# Reading a minibinder's interface with a MazG-like protein

The starting design is a 79-residue minibinder with three helices, and the modelling cannot say with confidence how it sits on its target. That target is an NTP pyrophosphohydrolase MazG-like domain-containing protein from Alteromonadales, possibly a single domain of it.

Target sequence: MEEITSENEQENTCLYLVQQQVDKWIKSVGVDYFDEMTNLSNLIEETGEVARLIGREYGQQSFKPGERPACVKTAIADELSDVLFIAVCLANQMGIDLDSAFARNMNKKTSRDKDRHKNNPVFKSKHAEENE

Starting binder sequence: GAEEELRELEIMEREFDRAGDNVDVLIALAIEAVFIYRYYEDSDDDEDEIEVAKRAKKLLSRSVKRLRAYGRRRRAERQ

Structure prediction before any mutation:
Amino acid sequence: MEEITSENEQENTCLYLVQQQVDKWIKSVGVDYFDEMTNLSNLIEETGEVARLIGREYGQQSFKPGERPACVKTAIADELSDVLFIAVCLANQMGIDLDSAFARNMNKKTSRDKDRHKNNPVFKSKHAEENE
Amino acid sequence: GAEEELRELEIMEREFDRAGDNVDVLIALAIEAVFIYRYYEDSDDDEDEIEVAKRAKKLLSRSVKRLRAYGRRRRAERQ
């Protein structure tokens, strides 16, 4: 009855739970993490699948009759989950804490957007195009 | 169209043959090949488009295989 669950402490971080789940899977079903170049090649391949779906649904291409997934959103979610899985694998094997990294990244984005809003009503427009 | 993509694939295939273990080249080839493959992968009624998809998939597979072999060797060397 006195067992205070650790739920309240470590369960505050969502990406930590994903990192734990992936690590458990890798070490049971997967045996061990792929090397970094193998994971990069897998990431390249999965990004291509995302591009296929998005390009056909929202871009200039079309699906052939009968080849459009019954639910494109579900198909894209599956491919995005594959991309996320690989990103989490890389983070785990490199010892990256994704909750901290993502929070820091969001702060950087917020800081840039505040400066852009204050100095340029046309957000991110001309300067982003000139930087190619 | 597809004939121009076939010519591009010939260039990319020669670059692959010269790449050896040049990781930057292999990554660039894999990225280019995967988008070409996915663009044409559903083609079934144009001989050139079908050939583009086939060659792009093969180049992707070969580039990925070489990247994986490089990674395995580097891991072994670090032990």

Every structure here, like every gain, loss or unchanged result, is a computed estimate rather than a measurement. Each variant is compared with the parent sequence, meaning the best design so far. Mutations always belong to the binder.

## Helix 2 and the loop that follows it

What happens when R38→E reverses a charge in helix 2?

Prediction: The variant ranks worse. A long, positive arginine becomes a shorter, negative glutamate, but neither version has a reliable placement on the target, so contacts cannot explain the result.

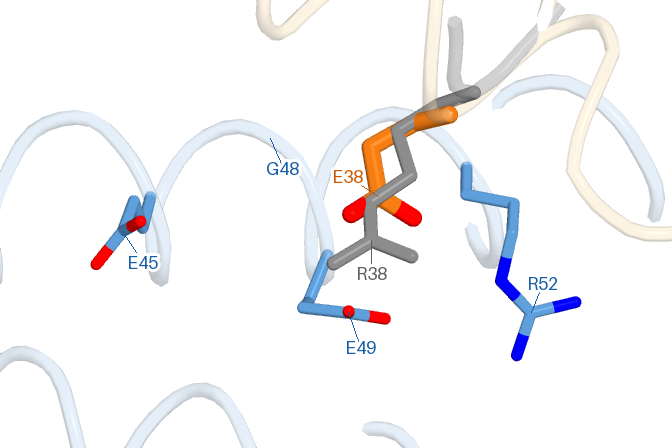
R38→E with target E45, G48, E49 and R52, showing the old side chain in gray, the new one in orange and the target's residues in blue. Each close-up shows one of several predicted models, with close polar atoms joined by dashes; a bond that most other predictions lack is treated as absent in the text.

What does D44→Q do in the loop?

Prediction: It is expected to destabilize the complex. Glutamine keeps the position polar while removing its negative charge. The binder's position remains uncertain, so no particular interaction can be blamed.

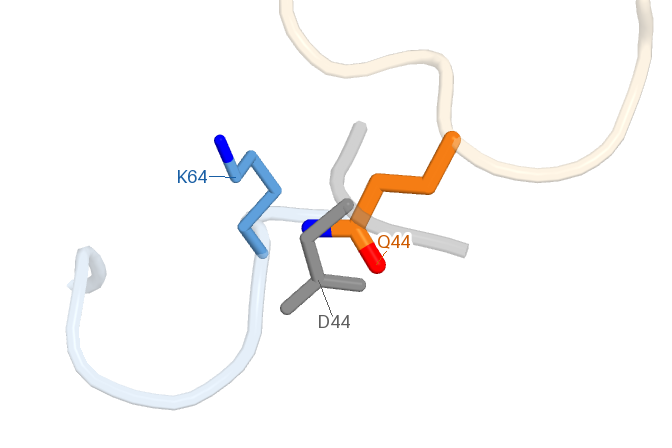
D44→Q shown with target K64.

How does V34→K + Y39→K + L67→H fare?

Prediction: This variant also ranks worse. Two lysines replace a valine and an aromatic ring in helix 2, while histidine replaces a leucine in helix 3. Losing nonpolar surface could matter, although there is no dependable structure to support that idea.

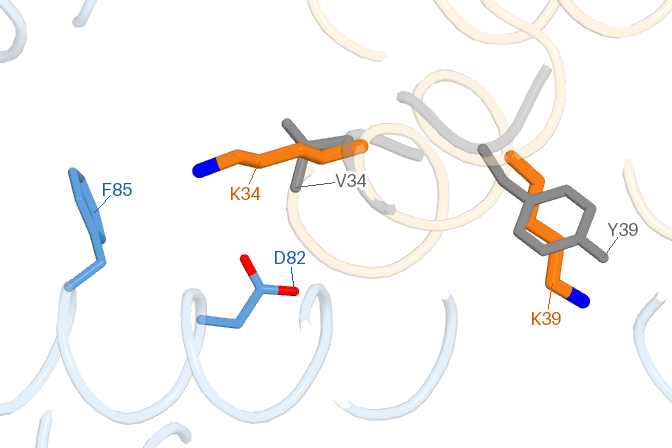
V34→K and Y39→K with target D82 and F85, the old binder laid onto the new pose.

And D42→K + R75→I?

Prediction: The pair is predicted to destabilize the complex. The loop trades an acid for a base, and helix 3 loses a positive charge. With the docking still unresolved, the cause is unknown, and the starting design remains the parent sequence.

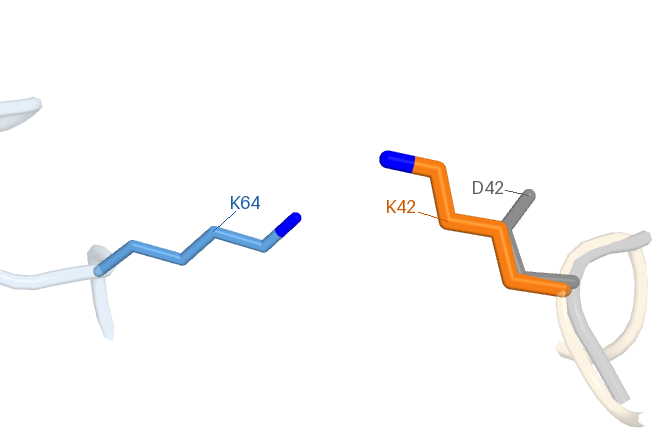
D42→K with target K64, the old binder laid onto the new pose.

## Helix 3 and the charged positions

What follows from V64→T + L67→M, both in helix 3?

Prediction: The modelled interface improves greatly. The binder now has a defined position, with its T64 against target S41 and its M67 nestled against target M37, L40 and S41. Flexible methionine may adapt well to this partly nonpolar patch, and threonine's hydroxyl may suit its polar edge. Neither mutation can take sole credit, and both enter the parent sequence.

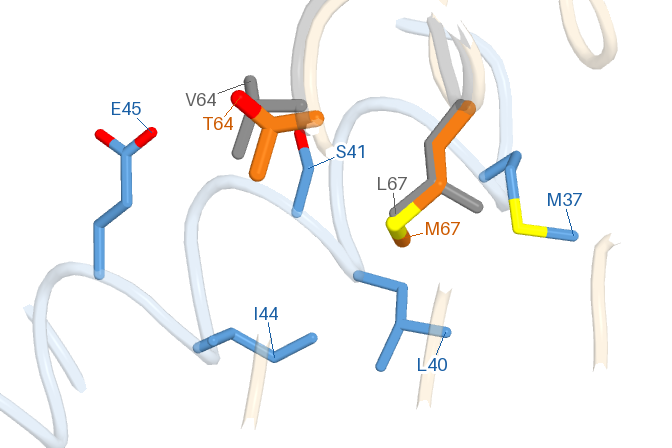
L67→M and V64→T with target M37, L40, S41, I44 and E45.

How does the complex respond to D42→E + R75→A?

Prediction: It is strongly destabilized in the model. In the parent sequence, binder D42 forms salt bridges with target R52 and R56, despite lying against the target's like-charged E67. Binder R75 hydrogen-bonds to the backbone of target Y33 and F34 and rests against target D35.

The variant can no longer be placed reliably. Alanine cannot make arginine's side-chain hydrogen bonds, and glutamate's extra carbon may misalign the salt bridges. Either could be responsible.

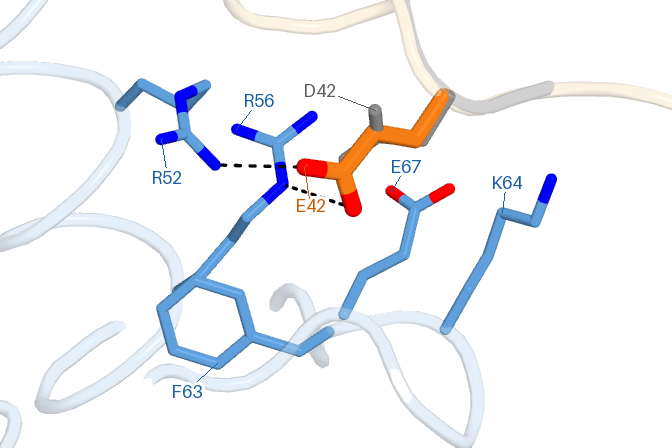
D42→E with target R52, R56, F63, K64 and E67.

What if R38→A cuts the helix 2 arginine back to a methyl group?

Prediction: The variant ranks better and becomes the parent sequence. Binder R38 lies against target G48 and R52 and forms a salt bridge with target E49. Alanine gives up that bridge but still touches target R52 and keeps a backbone hydrogen bond to target R56. Holding a bulky positive group beside another arginine plausibly costs more than the bridge returns. Since glutamate ranks worse in the starting design, small size may matter more than charge.

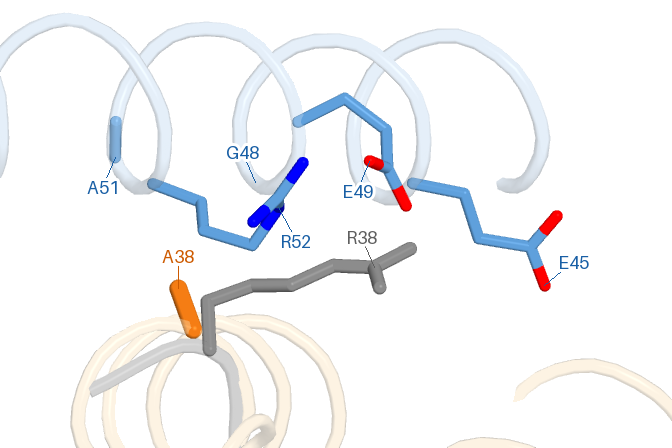
R38→A with target E45, G48, E49, A51 and R52.

## The helical faces around target M37 and I44

Where does I11→R + D24→N + I31→T leave the design?

Prediction: The modelled interface improves, and all three mutations are carried forward. Binder positions 11, in helix 1, and 24, in helix 2, have no lasting contact with the target before or after. Binder I31 in helix 2 presses against target I44, which the smaller threonine only grazes. The binder's net charge becomes more positive, but the contacts do not explain the gain.

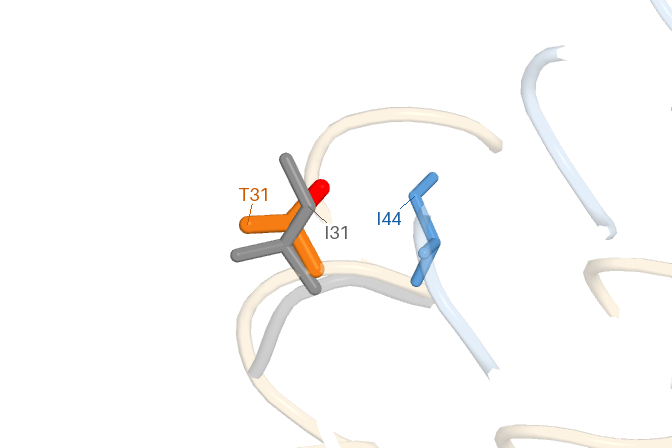
I31→T shown with target I44.

What about A30→S + E41→W + Y70→R?

Prediction: The variant ranks far worse. In helix 2, serine keeps alanine's contact with target I44 but brings a hydroxyl to a nonpolar neighbour. Tryptophan lies against target R52 and R56, yet cannot replace binder E41's salt bridge to R52. In helix 3, binder Y70 touches target M37, whereas arginine finds no steady partner.

Binder D42 also loses its bridge to target R52 and its contact with target E67. Stripping two acidic partners from that arginine is a plausible cost, though the mutations cannot be separated.

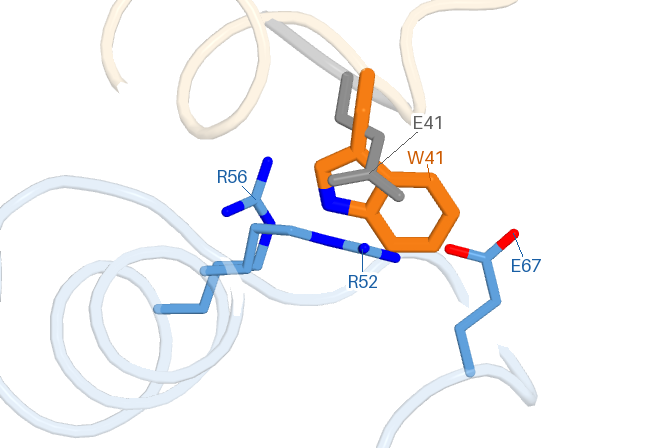
E41→W with target R52, R56 and E67.

What comes of L60→F + R66→A in helix 3?

Prediction: The ranking is about the same, and the parent sequence stays. Binder L60 only brushes target I44 and E45, while phenylalanine makes fuller contact with E45. Binder position 66 has no regular partner either way. Elsewhere, binder V34 gains contact with target G48, but binder A30 loses target I44, and binder R68 loses its contact and hydrogen bond with target S41. The gains and losses may cancel.

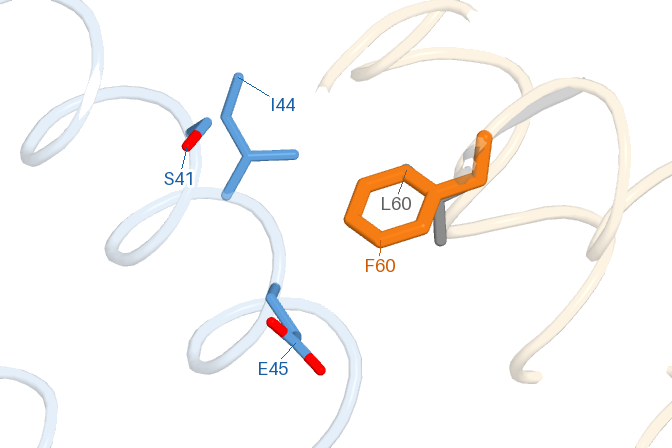
L60→F with target S41, I44 and E45.

What happens when M67→Q introduces a polar side chain of similar length?

Prediction: The modelled interface deteriorates sharply. Methionine fits against target M37, L40 and S41, whereas glutamine merely skims target M37, S41 and I44. This single mutation isolates the importance of binder position 67. The likely reason is that an amide is costly to remove from water, and the target's methionine and leucine offer little hydrogen bonding in return.

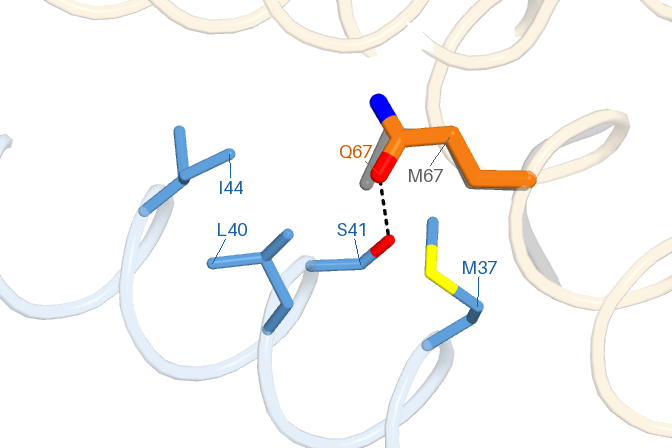
M67→Q with target M37, L40, S41 and I44.

How does E3→R + L60→F compare?

Prediction: It ranks roughly level with the parent sequence and is not kept. Binder position 3, in helix 1, makes no persistent target contact with either charge. Phenylalanine leans on target I44 and E45, but again binder A30 parts from target I44 and binder R68 from target S41, suggesting the same trade.

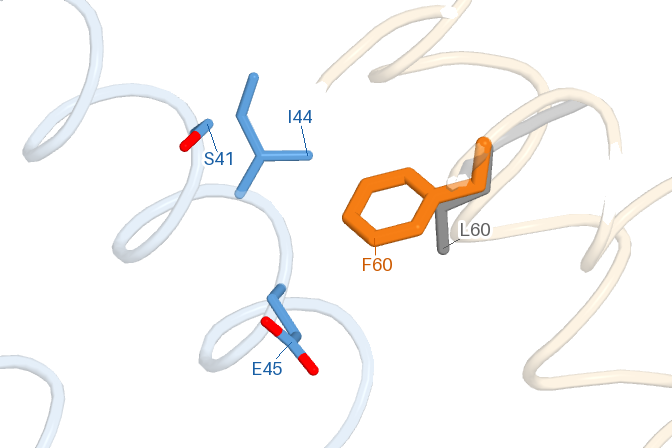
L60→F alongside target S41, I44 and E45.

Suppose A30→L + V34→A + F35→L redistributes the nonpolar bulk of helix 2. What then?

Prediction: The mutations are predicted to destabilize the complex severely. In the parent sequence, binder A30 and V34 both meet target I44, and binder F35 covers target T47 and A51. The variant has no well-defined binding position. Leucine may crowd position 30, while the smaller residues at 34 and 35 may leave gaps. All three remain nonpolar, which points to shape as the problem.

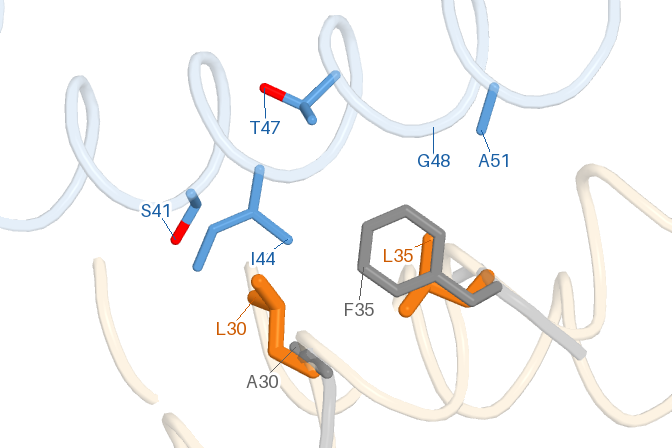
F35→L and A30→L with target S41, I44, T47, G48 and A51.

## The polar surface around target E45 and R52

What is the effect of D45→A + R68→F?

Prediction: The variant ranks far worse. Binder D45, in the loop, has only a glancing contact with target K64. Binder R68, in helix 3, touches target T38 and S41, hydrogen-bonds to target S41 and N42, and forms a salt bridge with target E45. After the mutations, the binder's placement becomes uncertain. Phenylalanine can supply neither those hydrogen bonds nor the charge, making it the likelier cause, although it is not tested alone.

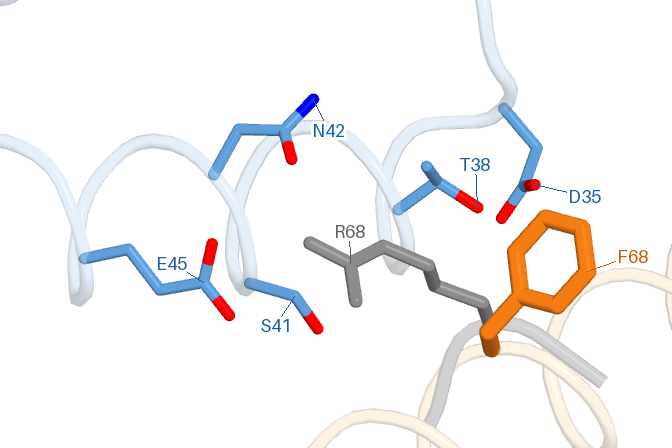
R68→F with target D35, T38, S41, N42 and E45.

What does V34→I + A38→R + T64→V do, enlarging one residue and restoring two from the start?

Prediction: The modelled interface deteriorates greatly. Isoleucine reaches beyond target I44 to E45 and G48, arginine regains its bridge to target E49, and binder D42 gains a backbone hydrogen bond to target K64. However, binder A30 loses target I44, and valine, though still against target S41, cannot make the hydrogen bond that binder T64 now forms with target E45.

That lost bond and the return of arginine, already less favored than alanine, may both contribute. Added contacts alone do not ensure a better design.

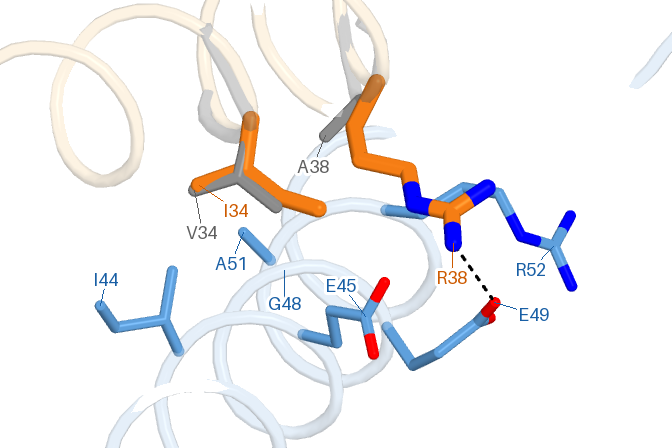
A38→R and V34→I with target I44, E45, G48, E49, A51 and R52.

How does A38→I + E41→K + R72→K turn out?

Prediction: It ranks far worse. Binder A38 sits against target R52, and binder E41 forms a salt bridge with that arginine despite the target's nearby E49. Binder R72, in helix 3, hardly reaches target D35. The variant loses its dependable placement. Branched bulk at 38 and a positive charge at 41 could each be unwelcome beside target R52, but their separate effects are unknown.

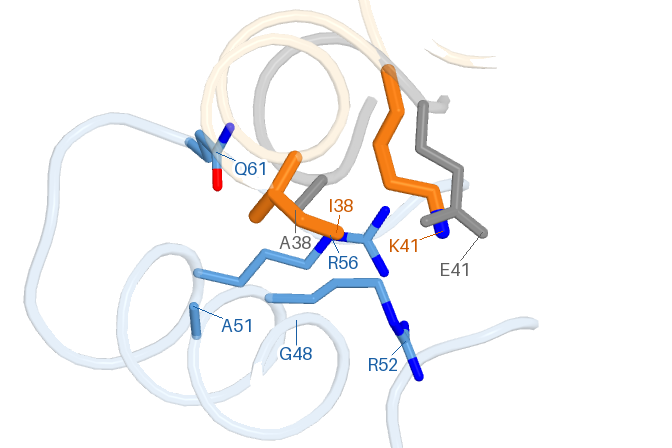
A38→I and E41→K with target G48, A51, R52, R56 and Q61.

What does R66→A do by itself?

Prediction: The modelled interface is essentially unchanged. Neither side chain engages the target steadily, which probably explains the tolerance. Binder M67 picks up a contact with target I44, without a clear benefit, and the parent sequence is retained.

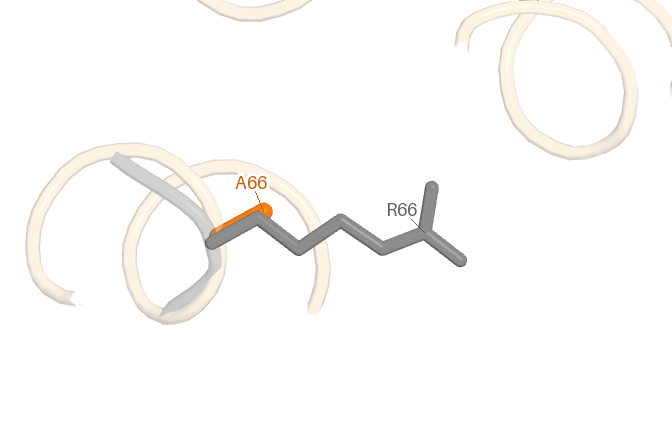
R66→A, with no target residue close enough to be drawn.

And L60→F by itself?

Prediction: The variant ranks about the same and is not adopted. The ring makes fuller contact than leucine with target I44 and E45, while binder A30 loses target I44 and binder R68 loses its contact and hydrogen bond with target S41. These losses can now be traced to phenylalanine, which seems to gain its own contacts at its neighbours' expense.

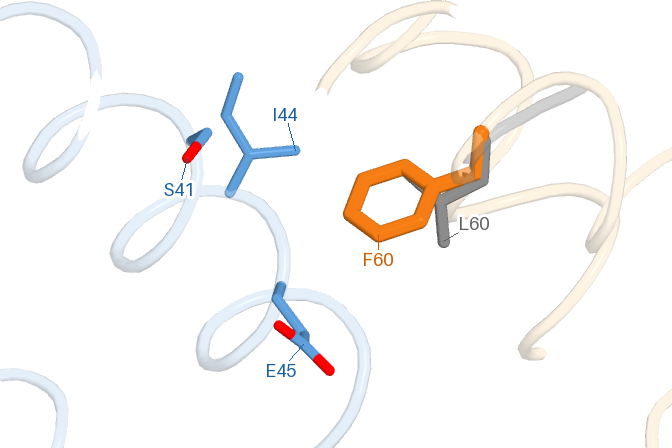
L60→F shown with target S41, I44 and E45.

## The interface as a whole

The best design carries I11→R + D24→N + I31→T + R38→A + V64→T + L67→M. It ranks far better than the start and has a confidently predicted interface.

Final binder sequence: GAEEELRELERMEREFDRAGDNVNVLIALATEAVFIYAYYEDSDDDEDEIEVAKRAKKLLSRSTKRMRAYGRRRRAERQ

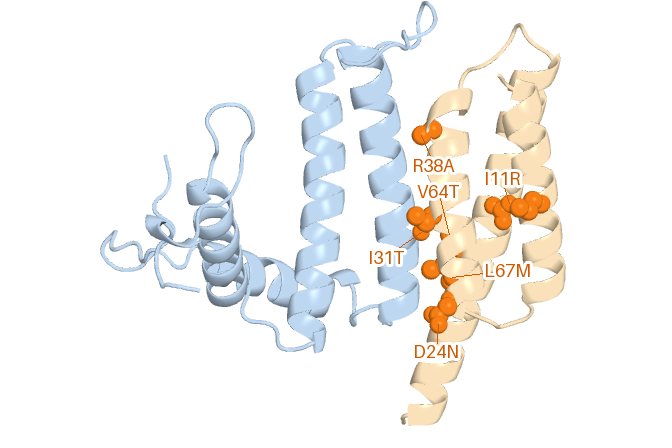
The whole final complex, with the target in pale blue, the binder in pale orange and the side chains that differ from the start as orange spheres.

The predictions favor a closely fitted nonpolar face across helices 2 and 3. Binder M67 has the clearest individual support, and it joins binder V23, I27 and Y70 around the patch formed by target M37 and L40. Compact binder residues A30 and V34 meet target I44, while the aromatic binder F35 covers target T47 and A51.

Around that face, they favor matched polar groups. Binder T64 offers a hydroxyl and R68 a positive charge to target E45, and binder R75 hydrogen-bonds to the target's loop backbone. Acids at binder 41 and 42 pair with target R52, the latter also with R56, next to a small alanine at binder 38. Much of this evidence comes from combined mutations. The final model also shows backbone hydrogen bonds from binder Y39 to target R56 and Q61, and salt bridges from binder D44 to target K64 and binder R78 to target E36.

The tested changes at binder positions 60 and 66 make little difference. The predictions argue against a polar amide at 67 or a long, charged side chain at 38. With less certainty about the individual positions, they also disfavor reshaping 30, 34 and 35 together, disturbing the acids at 41 and 42, or removing the hydrogen-bonding groups at 64, 68 and 75.